# Side-chain variants of a minibinder against a YbhB/YbcL family protein

The starting design was a 68-residue minibinder that laid three helices against a surface, formed mostly of loops, on a YbhB/YbcL family Raf kinase inhibitor-like protein from Methanocorpusculaceae. All structures and outcomes described here were predicted by computation, and none was measured.

Target sequence: MDTITIHVGTHGLTASSTFDGGNISPKIELLGVPKEVQYVSMIVQNKSGSENYKCIWSVWNIPSVGYIPPGYDAGPVPKFPFPAVQGLNDFGEHAWHGPSPGLGITDRLLFQVFGRAEQLVIPANAKMDEVIEALRDGKTIAHGSLEVTYQG

Starting design: MIISSEDLTKEELEEFRKEVEEEYKRMVKKASGYTDEEILEYVKKKKPGFLQYLLEEKLKELRKKRKQ

In silico complex, binder last:
């Protein structure tokens, strides 16, 4: 399985992508994506301090063009900025839910990208664990991960 | 070029805003079916704080190039 390198924004997450700062999904740049990959999926989890990870973004079937533009619309089938299917995060929303670290608390965000030659066919109401299981169908041909920190 | 929000006049900020809107438009058009007008409407109206995001990212990019 080929490795995808992930870059989030210019130098990590900005305040505008925090929940209180604007709640804007970040721009994501993808390097090393094989030409055979036609669609990318992104799952983002957040760990605040010693709390367990929560899914804050689940999106799949994004056209593979080497990046994911910032500012995804909310909804289960956003058309803007690129068409995609956007699953339920752990806040019950079809959207990016930016981190909200407490004063002095460091949040750790795990970005995972999955490259496929075909679309993933599952309902938008799938939870993160169901999406991850569907991505293990033997048709995911590239993967990458990146941990990004953000401190309140 | 060194750009800081503290150093910009209203006219310079407006020109900078137009630049980031055009860059975003080009980015989105690669794989969307939206018109130029629809993309610009999204930037201006549909998502509060989005223009601020674009400006923040562009300023960080320019500062990074300065230090290299």
């Amino acid at each position: 399985m080929d490795t995808i390198t992930i870059h989030v924004g210019t130098h990590g997450l900005t305040a505008s992508s925090t929940f209180d700062g604007g709640n804007i999904s970040p721009k994501i740049e993808l390097l090393g994506v094989p030409k055979e990959v036609q669609y990318v999926s992104m799952i983002v989890q957040n760990k605040s301090g010693s709390e367990n990870y929560k899914c804050i973004w689940s999106v799949w079937n994004i056209p593979s063009v080497g990046y994911i533009p910032p500012g995804y619309d909310a909804g289960p089938v956003p058309k803007f900025p690129f068409p995609a299917v956007q699953g339920l995060n752990d806040f019950g929303e079809h959207a990016w839910h930016g981190p909200s670290p407490g004063l002095g608390i460091t949040d750790r965000l795990l970005f995972q990208v999955f490259g496929r030659a075909e679309q993933l066919v599952i309902p938008a109401n799938a939870k993160m664990d169901e999406v991850i299981e569907a991505l293990r169908d033997g048709k995911t041909i590239a993967h990458g991960s990146l941990e990004v920190t953000y401190q309140g | 070029m060194i750009i800081s929000s503290e150093d910009l006049t209203k006219e310079e900020l407006e020109e900078f805003r137009k630049e980031v809107e055009e860059e975003y438009k080009r980015m989105v058009k690669k794989a969307s079916g939206y018109t130029d007008e629809e993309i610009l409407e999204y930037v201006k109206k549909k998502k509060p704080g989005f223009l601020q995001y674009l400006l923040e990212e562009k300023l960080k990019e320019l500062r990074k190039k300065r230090k290299q």

In the binder's first helix, M27 lay against target K27, Y67 and P69. Binder Y24, V28, Y34, I39 and Y42 gathered around target F80. In the third helix, binder F50 and Y53 covered target I24 and P70, while binder E56 and E57 formed hydrogen bonds to target S16 and T10, respectively. Each round was built on and compared with the template, the best design up to that point.

1. The mutation K25->E decreased predicted affinity sharply. Binder K25, in the first helix, had made no stable contact with the target, yet the variant could not be placed reliably. The contacts did not explain the cost of this charge reversal, and the template kept its lysine.

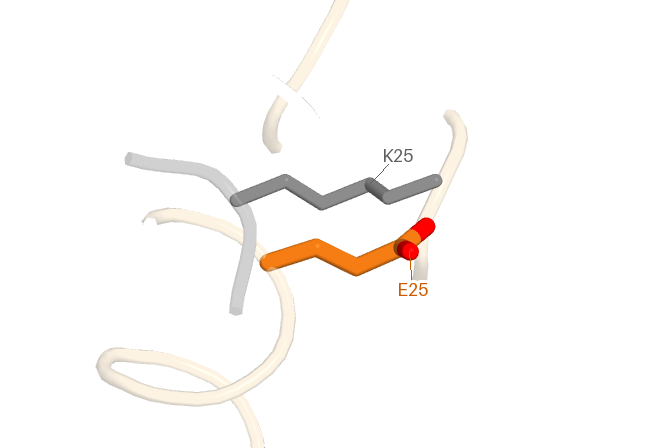
K25->E is shown with the old side chain gray and the new one orange; target residues, blue in the close-ups, are too distant to appear here. Dashes in these pictures mark polar contacts in a single prediction; the text follows the consensus of the predictions, so the two can differ.

2. Combining M27->V with K64->Q lowered predicted affinity. Binder M27 had rested on target K27, Y67 and P69, and binder K64 on target H11, but the variant's binding position was uncertain. A short, branched valine may have lacked methionine's reach, although the two effects could not be separated. Neither mutation was kept.

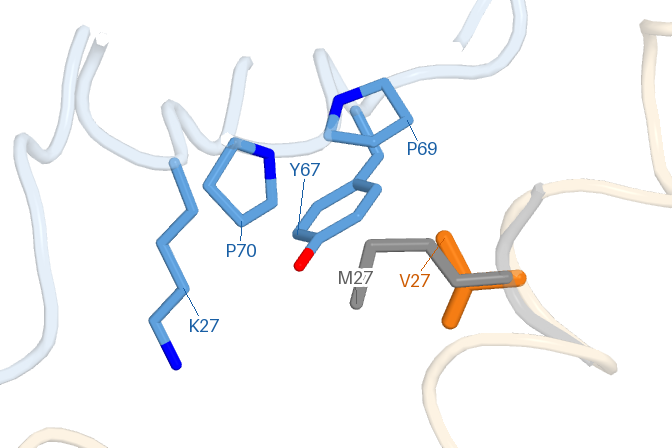
M27->V is shown with target K27, Y67, P69 and P70.

3. With K64->E, predicted affinity increased, and the variant became the template. Both side chains lay against target H11 from the third helix, so no new contact accounted for the gain. A carboxylate may have suited the histidine, which can donate hydrogen bonds or carry positive charge, better than lysine did.

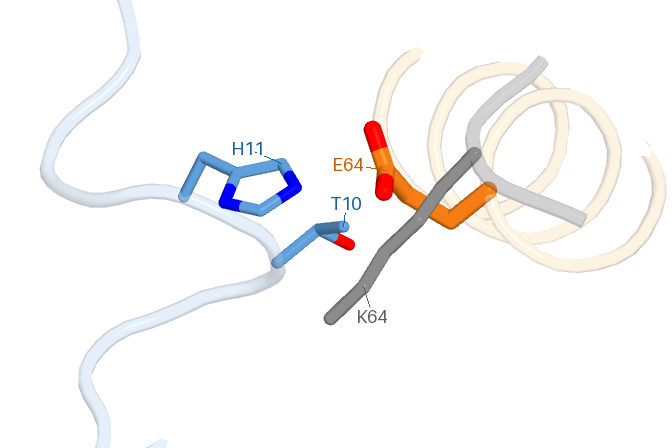
K64->E appears beside target T10 and H11.

4. The pair A31->G and L40->E raised predicted affinity, and both were carried forward. Binder A31 had contacted target P63 and F82. Glycine only grazed target V65, Y67 and F82, but its neighbor S32 now met target F82, perhaps because the methyl group was gone. Position 40, in the second helix, had no lasting target contact before or after. Neither mutation could be credited alone.

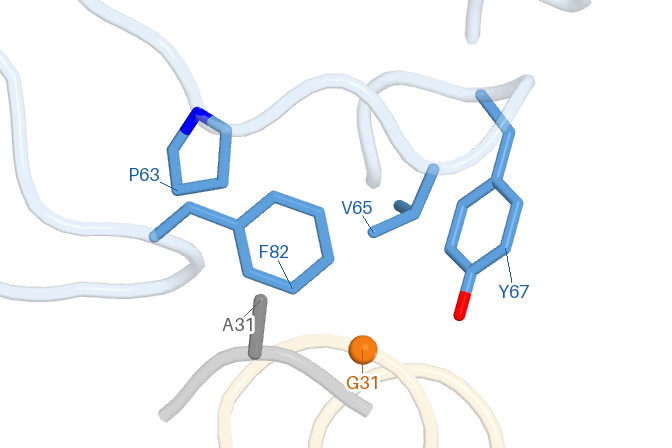
A31->G is shown with target P63, V65, Y67 and F82.

5. E61->G decreased predicted affinity and was set aside. Both residues merely brushed target T10, so direct contact explained little. Glycine's flexibility may have loosened the third helix, which carried several interface residues.

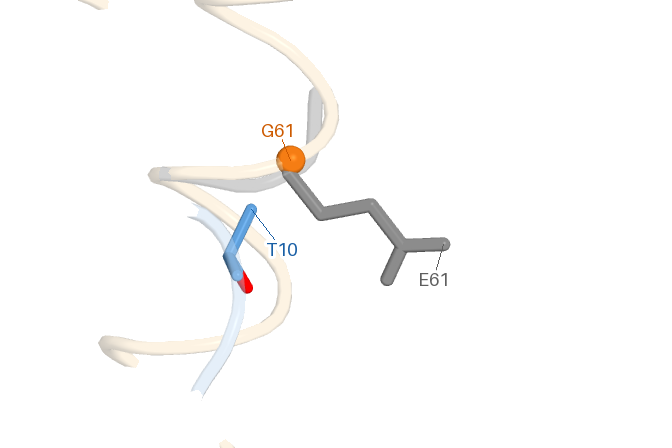
E61->G appears near target T10.

6. When M27->W and V28->F were made together, predicted affinity fell steeply. Binder M27 had fitted against target K27, Y67 and P69, and binder V28 against target F80 and P81. No dependable arrangement emerged for the variant. One or both aromatic rings may have crowded this face of the first helix, and the template was retained.

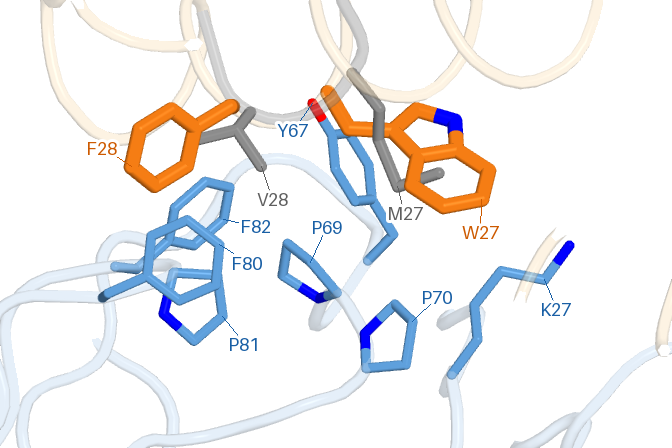
M27->W and V28->F are shown with target K27, Y67, P69, P70, F80, P81 and F82.

7. V28->R with E57->S produced a large decrease in predicted affinity and was not kept. Arginine lost valine's nonpolar contacts with target F80 and P81. Serine lost glutamate's hydrogen bonds to target T10 and only skimmed target H11. Binder Y24 also parted from target P70, suggesting a wider shift that either mutation could have caused.

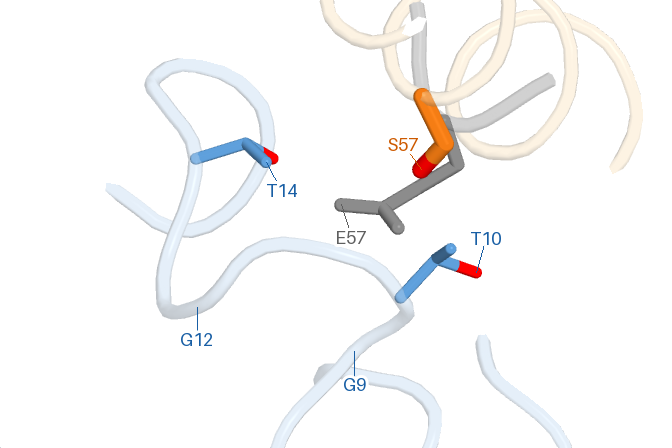
E57->S is shown with target G9, T10, G12 and T14.

8. Predicted affinity decreased with M27->F. Phenylalanine still touched target Y67, but the backbone hydrogen bond to that residue and the contacts with target K27 and P69 disappeared. The flexible methionine, which stayed in the template, probably followed this surface better than a rigid ring.

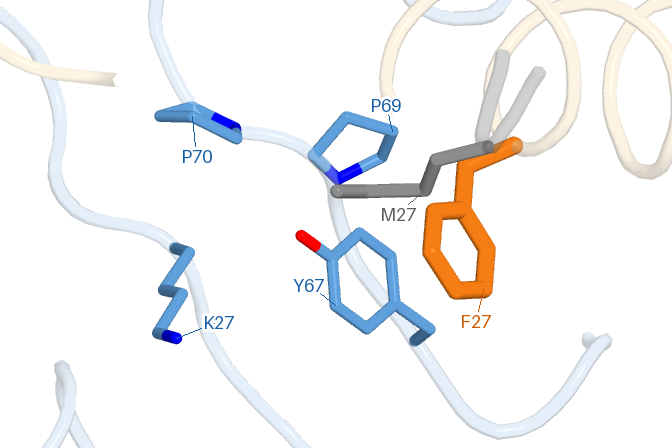
M27->F appears with target K27, Y67, P69 and P70.

9. Together, K47->L and E61->D greatly reduced predicted affinity. Binder K47, in a loop, had donated a hydrogen bond to the backbone of target G22, whereas leucine found no stable partner. Binder D61 met target T10 more fully than glutamate had. The lost bond or aspartate's weaker preference for helices could have contributed, and both mutations were dropped.

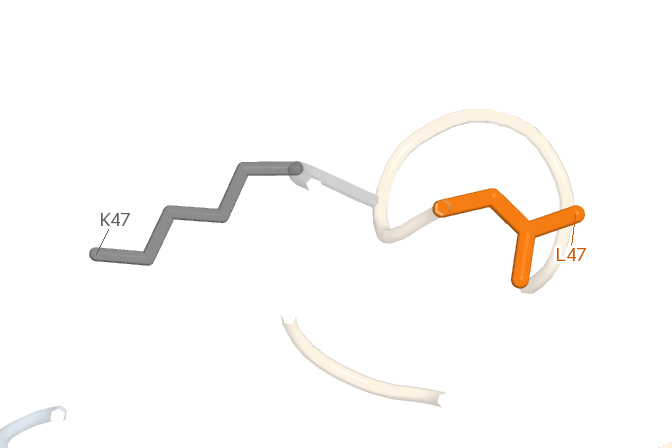
K47->L is shown with the old binder laid onto the new pose and no target residue near enough to draw.

10. Y24->V and Y53->N decreased predicted affinity substantially, leaving the template in place. Valine gave up binder Y24's contacts with target P70 and F80. Asparagine formed hydrogen bonds to target T14 and S16 and still met target P70, but lost tyrosine's contacts with target I24, P26 and the K27 backbone. The new polar bonds apparently did not offset the combined loss of two rings.

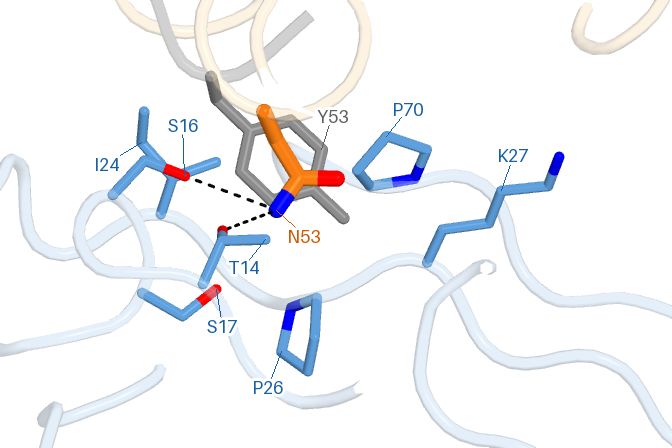
Y53->N is shown with target T14, S16, S17, I24, P26, K27 and P70.

11. The single mutation E57->R caused a steep drop in predicted affinity and was discarded. Glutamate had lain against target G9 and bonded to both the backbone and side chain of target T10. With arginine, the complex could not be modelled with confidence. This site probably favored a hydrogen-bond acceptor over a longer, positively charged donor.

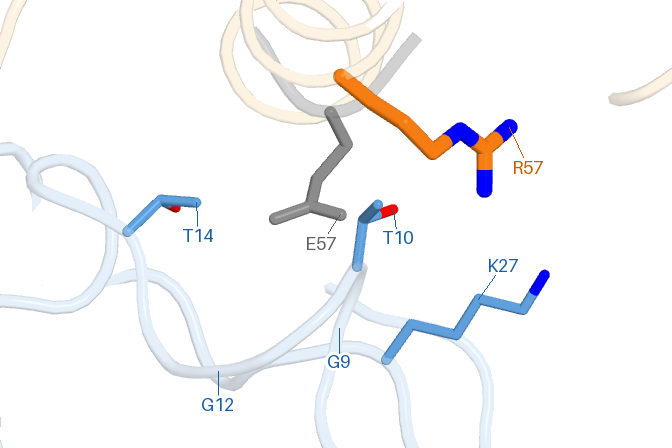
E57->R is shown laid onto the earlier design's pose, with target G9, T10, G12, T14 and K27.

12. Y34->W lowered predicted affinity. This binder loop position kept its contact with target K79, including the hydrogen bond to its backbone, but exchanged target P83 for F80. The larger ring may have shifted the fit nearby, since binder S32 left target F82 and binder Y42 left target K79. Tyrosine was retained.

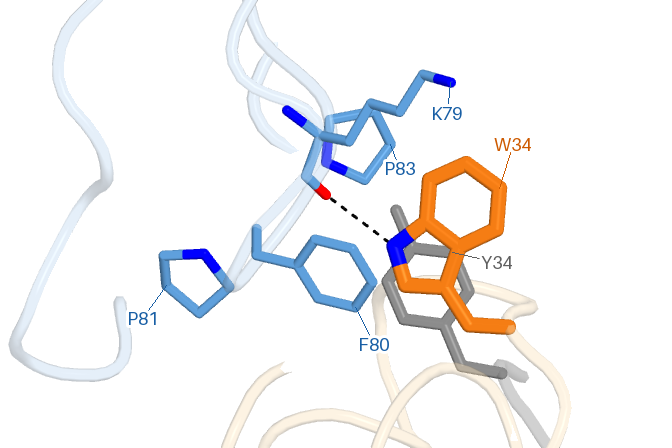
Y34->W appears with target K79, F80, P81 and P83.

13. After Y53->W, predicted affinity was about the same. Tryptophan stayed against target S16 and I24 and gained target A15, G21 and G22, while losing target P26, P70 and the bond to the K27 backbone. Gains and losses seemed to balance, and the template did not change.

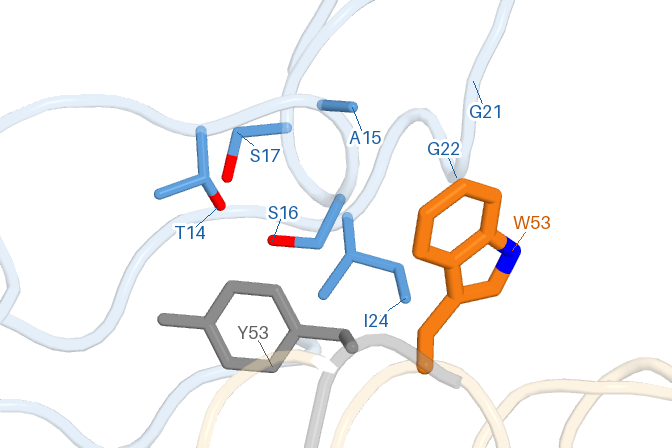
Y53->W is shown with target T14, A15, S16, S17, G21, G22 and I24.

14. Y42->L sharply decreased predicted affinity and was rejected. From the second helix, tyrosine had spanned target K79 and F80, whereas leucine reached only F80. Nonpolar character alone was apparently insufficient, which suggested a role for the ring's reach or its hydroxyl group.

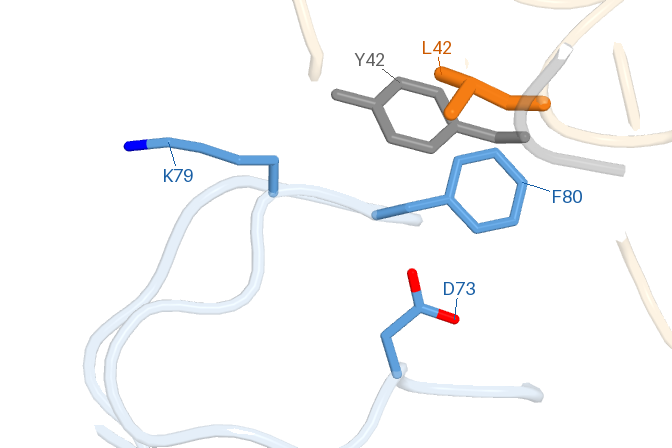
Y42->L appears beside target D73, K79 and F80.

15. Y34->L left predicted affinity essentially unchanged, and the template stood. Leucine made only glancing contact with target K79 and F80, without tyrosine's hydrogen bond to the K79 backbone, so that bond appeared dispensable. Binder S32 and Y42 lost the same contacts as in round 12, making those losses an insufficient explanation for tryptophan's cost.

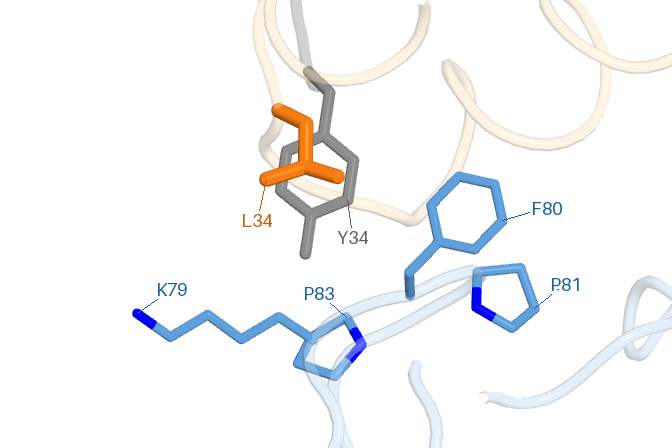
Y34->L is shown with target K79, F80, P81 and P83.

16. F50->A increased predicted affinity and was adopted. Phenylalanine had lain against target I24 and G71, while alanine settled on target P70. Binder K30 gained contacts with target V65 and Y67, and binder Y34 with target F80, although binder Y24 left target P70 and F80. Removing the ring may have let the third helix sit more favorably.

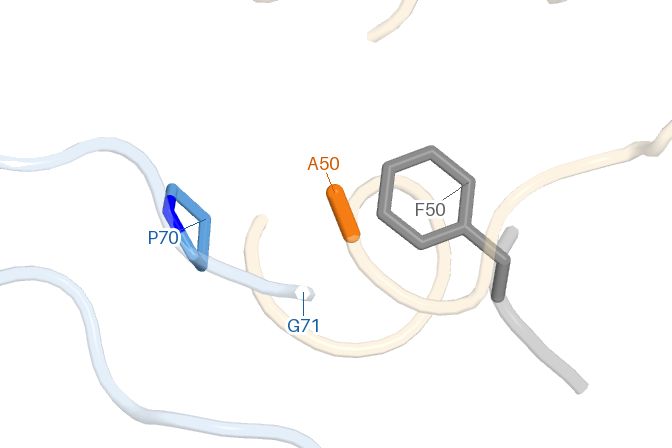
F50->A is shown with target P70 and G71, with the old binder laid onto the new pose.

The best design of the series came from round 16 and carried A31->G, L40->E, F50->A and K64->E. Its predicted affinity was far higher than that of the starting design, and its interface was modelled with confidence.

Final design: MIISSEDLTKEELEEFRKEVEEEYKRMVKKGSGYTDEEIEEYVKKKKPGALQYLLEEKLKELREKRKQ

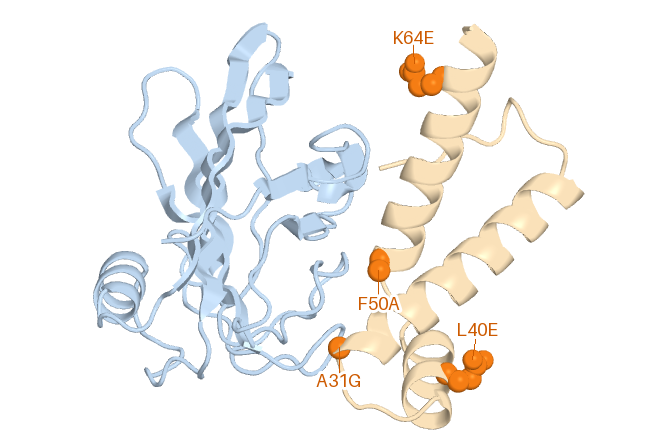
The whole final complex is shown with the target pale blue, the binder pale orange and the side chains that differ from the start as orange spheres.

Against this target, the predictions favored closely fitted side chains flanked by hydrogen bonds. Flexible binder M27 suited target K27, Y67 and P69, while compact, nonpolar V28 and aromatic Y42 of the binder lay against target F80. The third helix did best with a small residue at 50 beside target P70 and a large aromatic at 53, either tyrosine or tryptophan, over target I24. Polar binder Q52, E56 and E57 bonded to the region around target T10, T14 and S16, with E57 also forming a salt bridge to target K27. Glutamate was preferred to lysine at binder position 64, and position 34 accepted tyrosine or leucine.

The predictions disfavored charge reversal at binder positions 25 and 57, phenylalanine at 27, tryptophan at 34, leucine at 42 and glycine at 61. Large residues at 28, leucine at 47 and asparagine at 53 also warranted caution, though each was tested only alongside another mutation.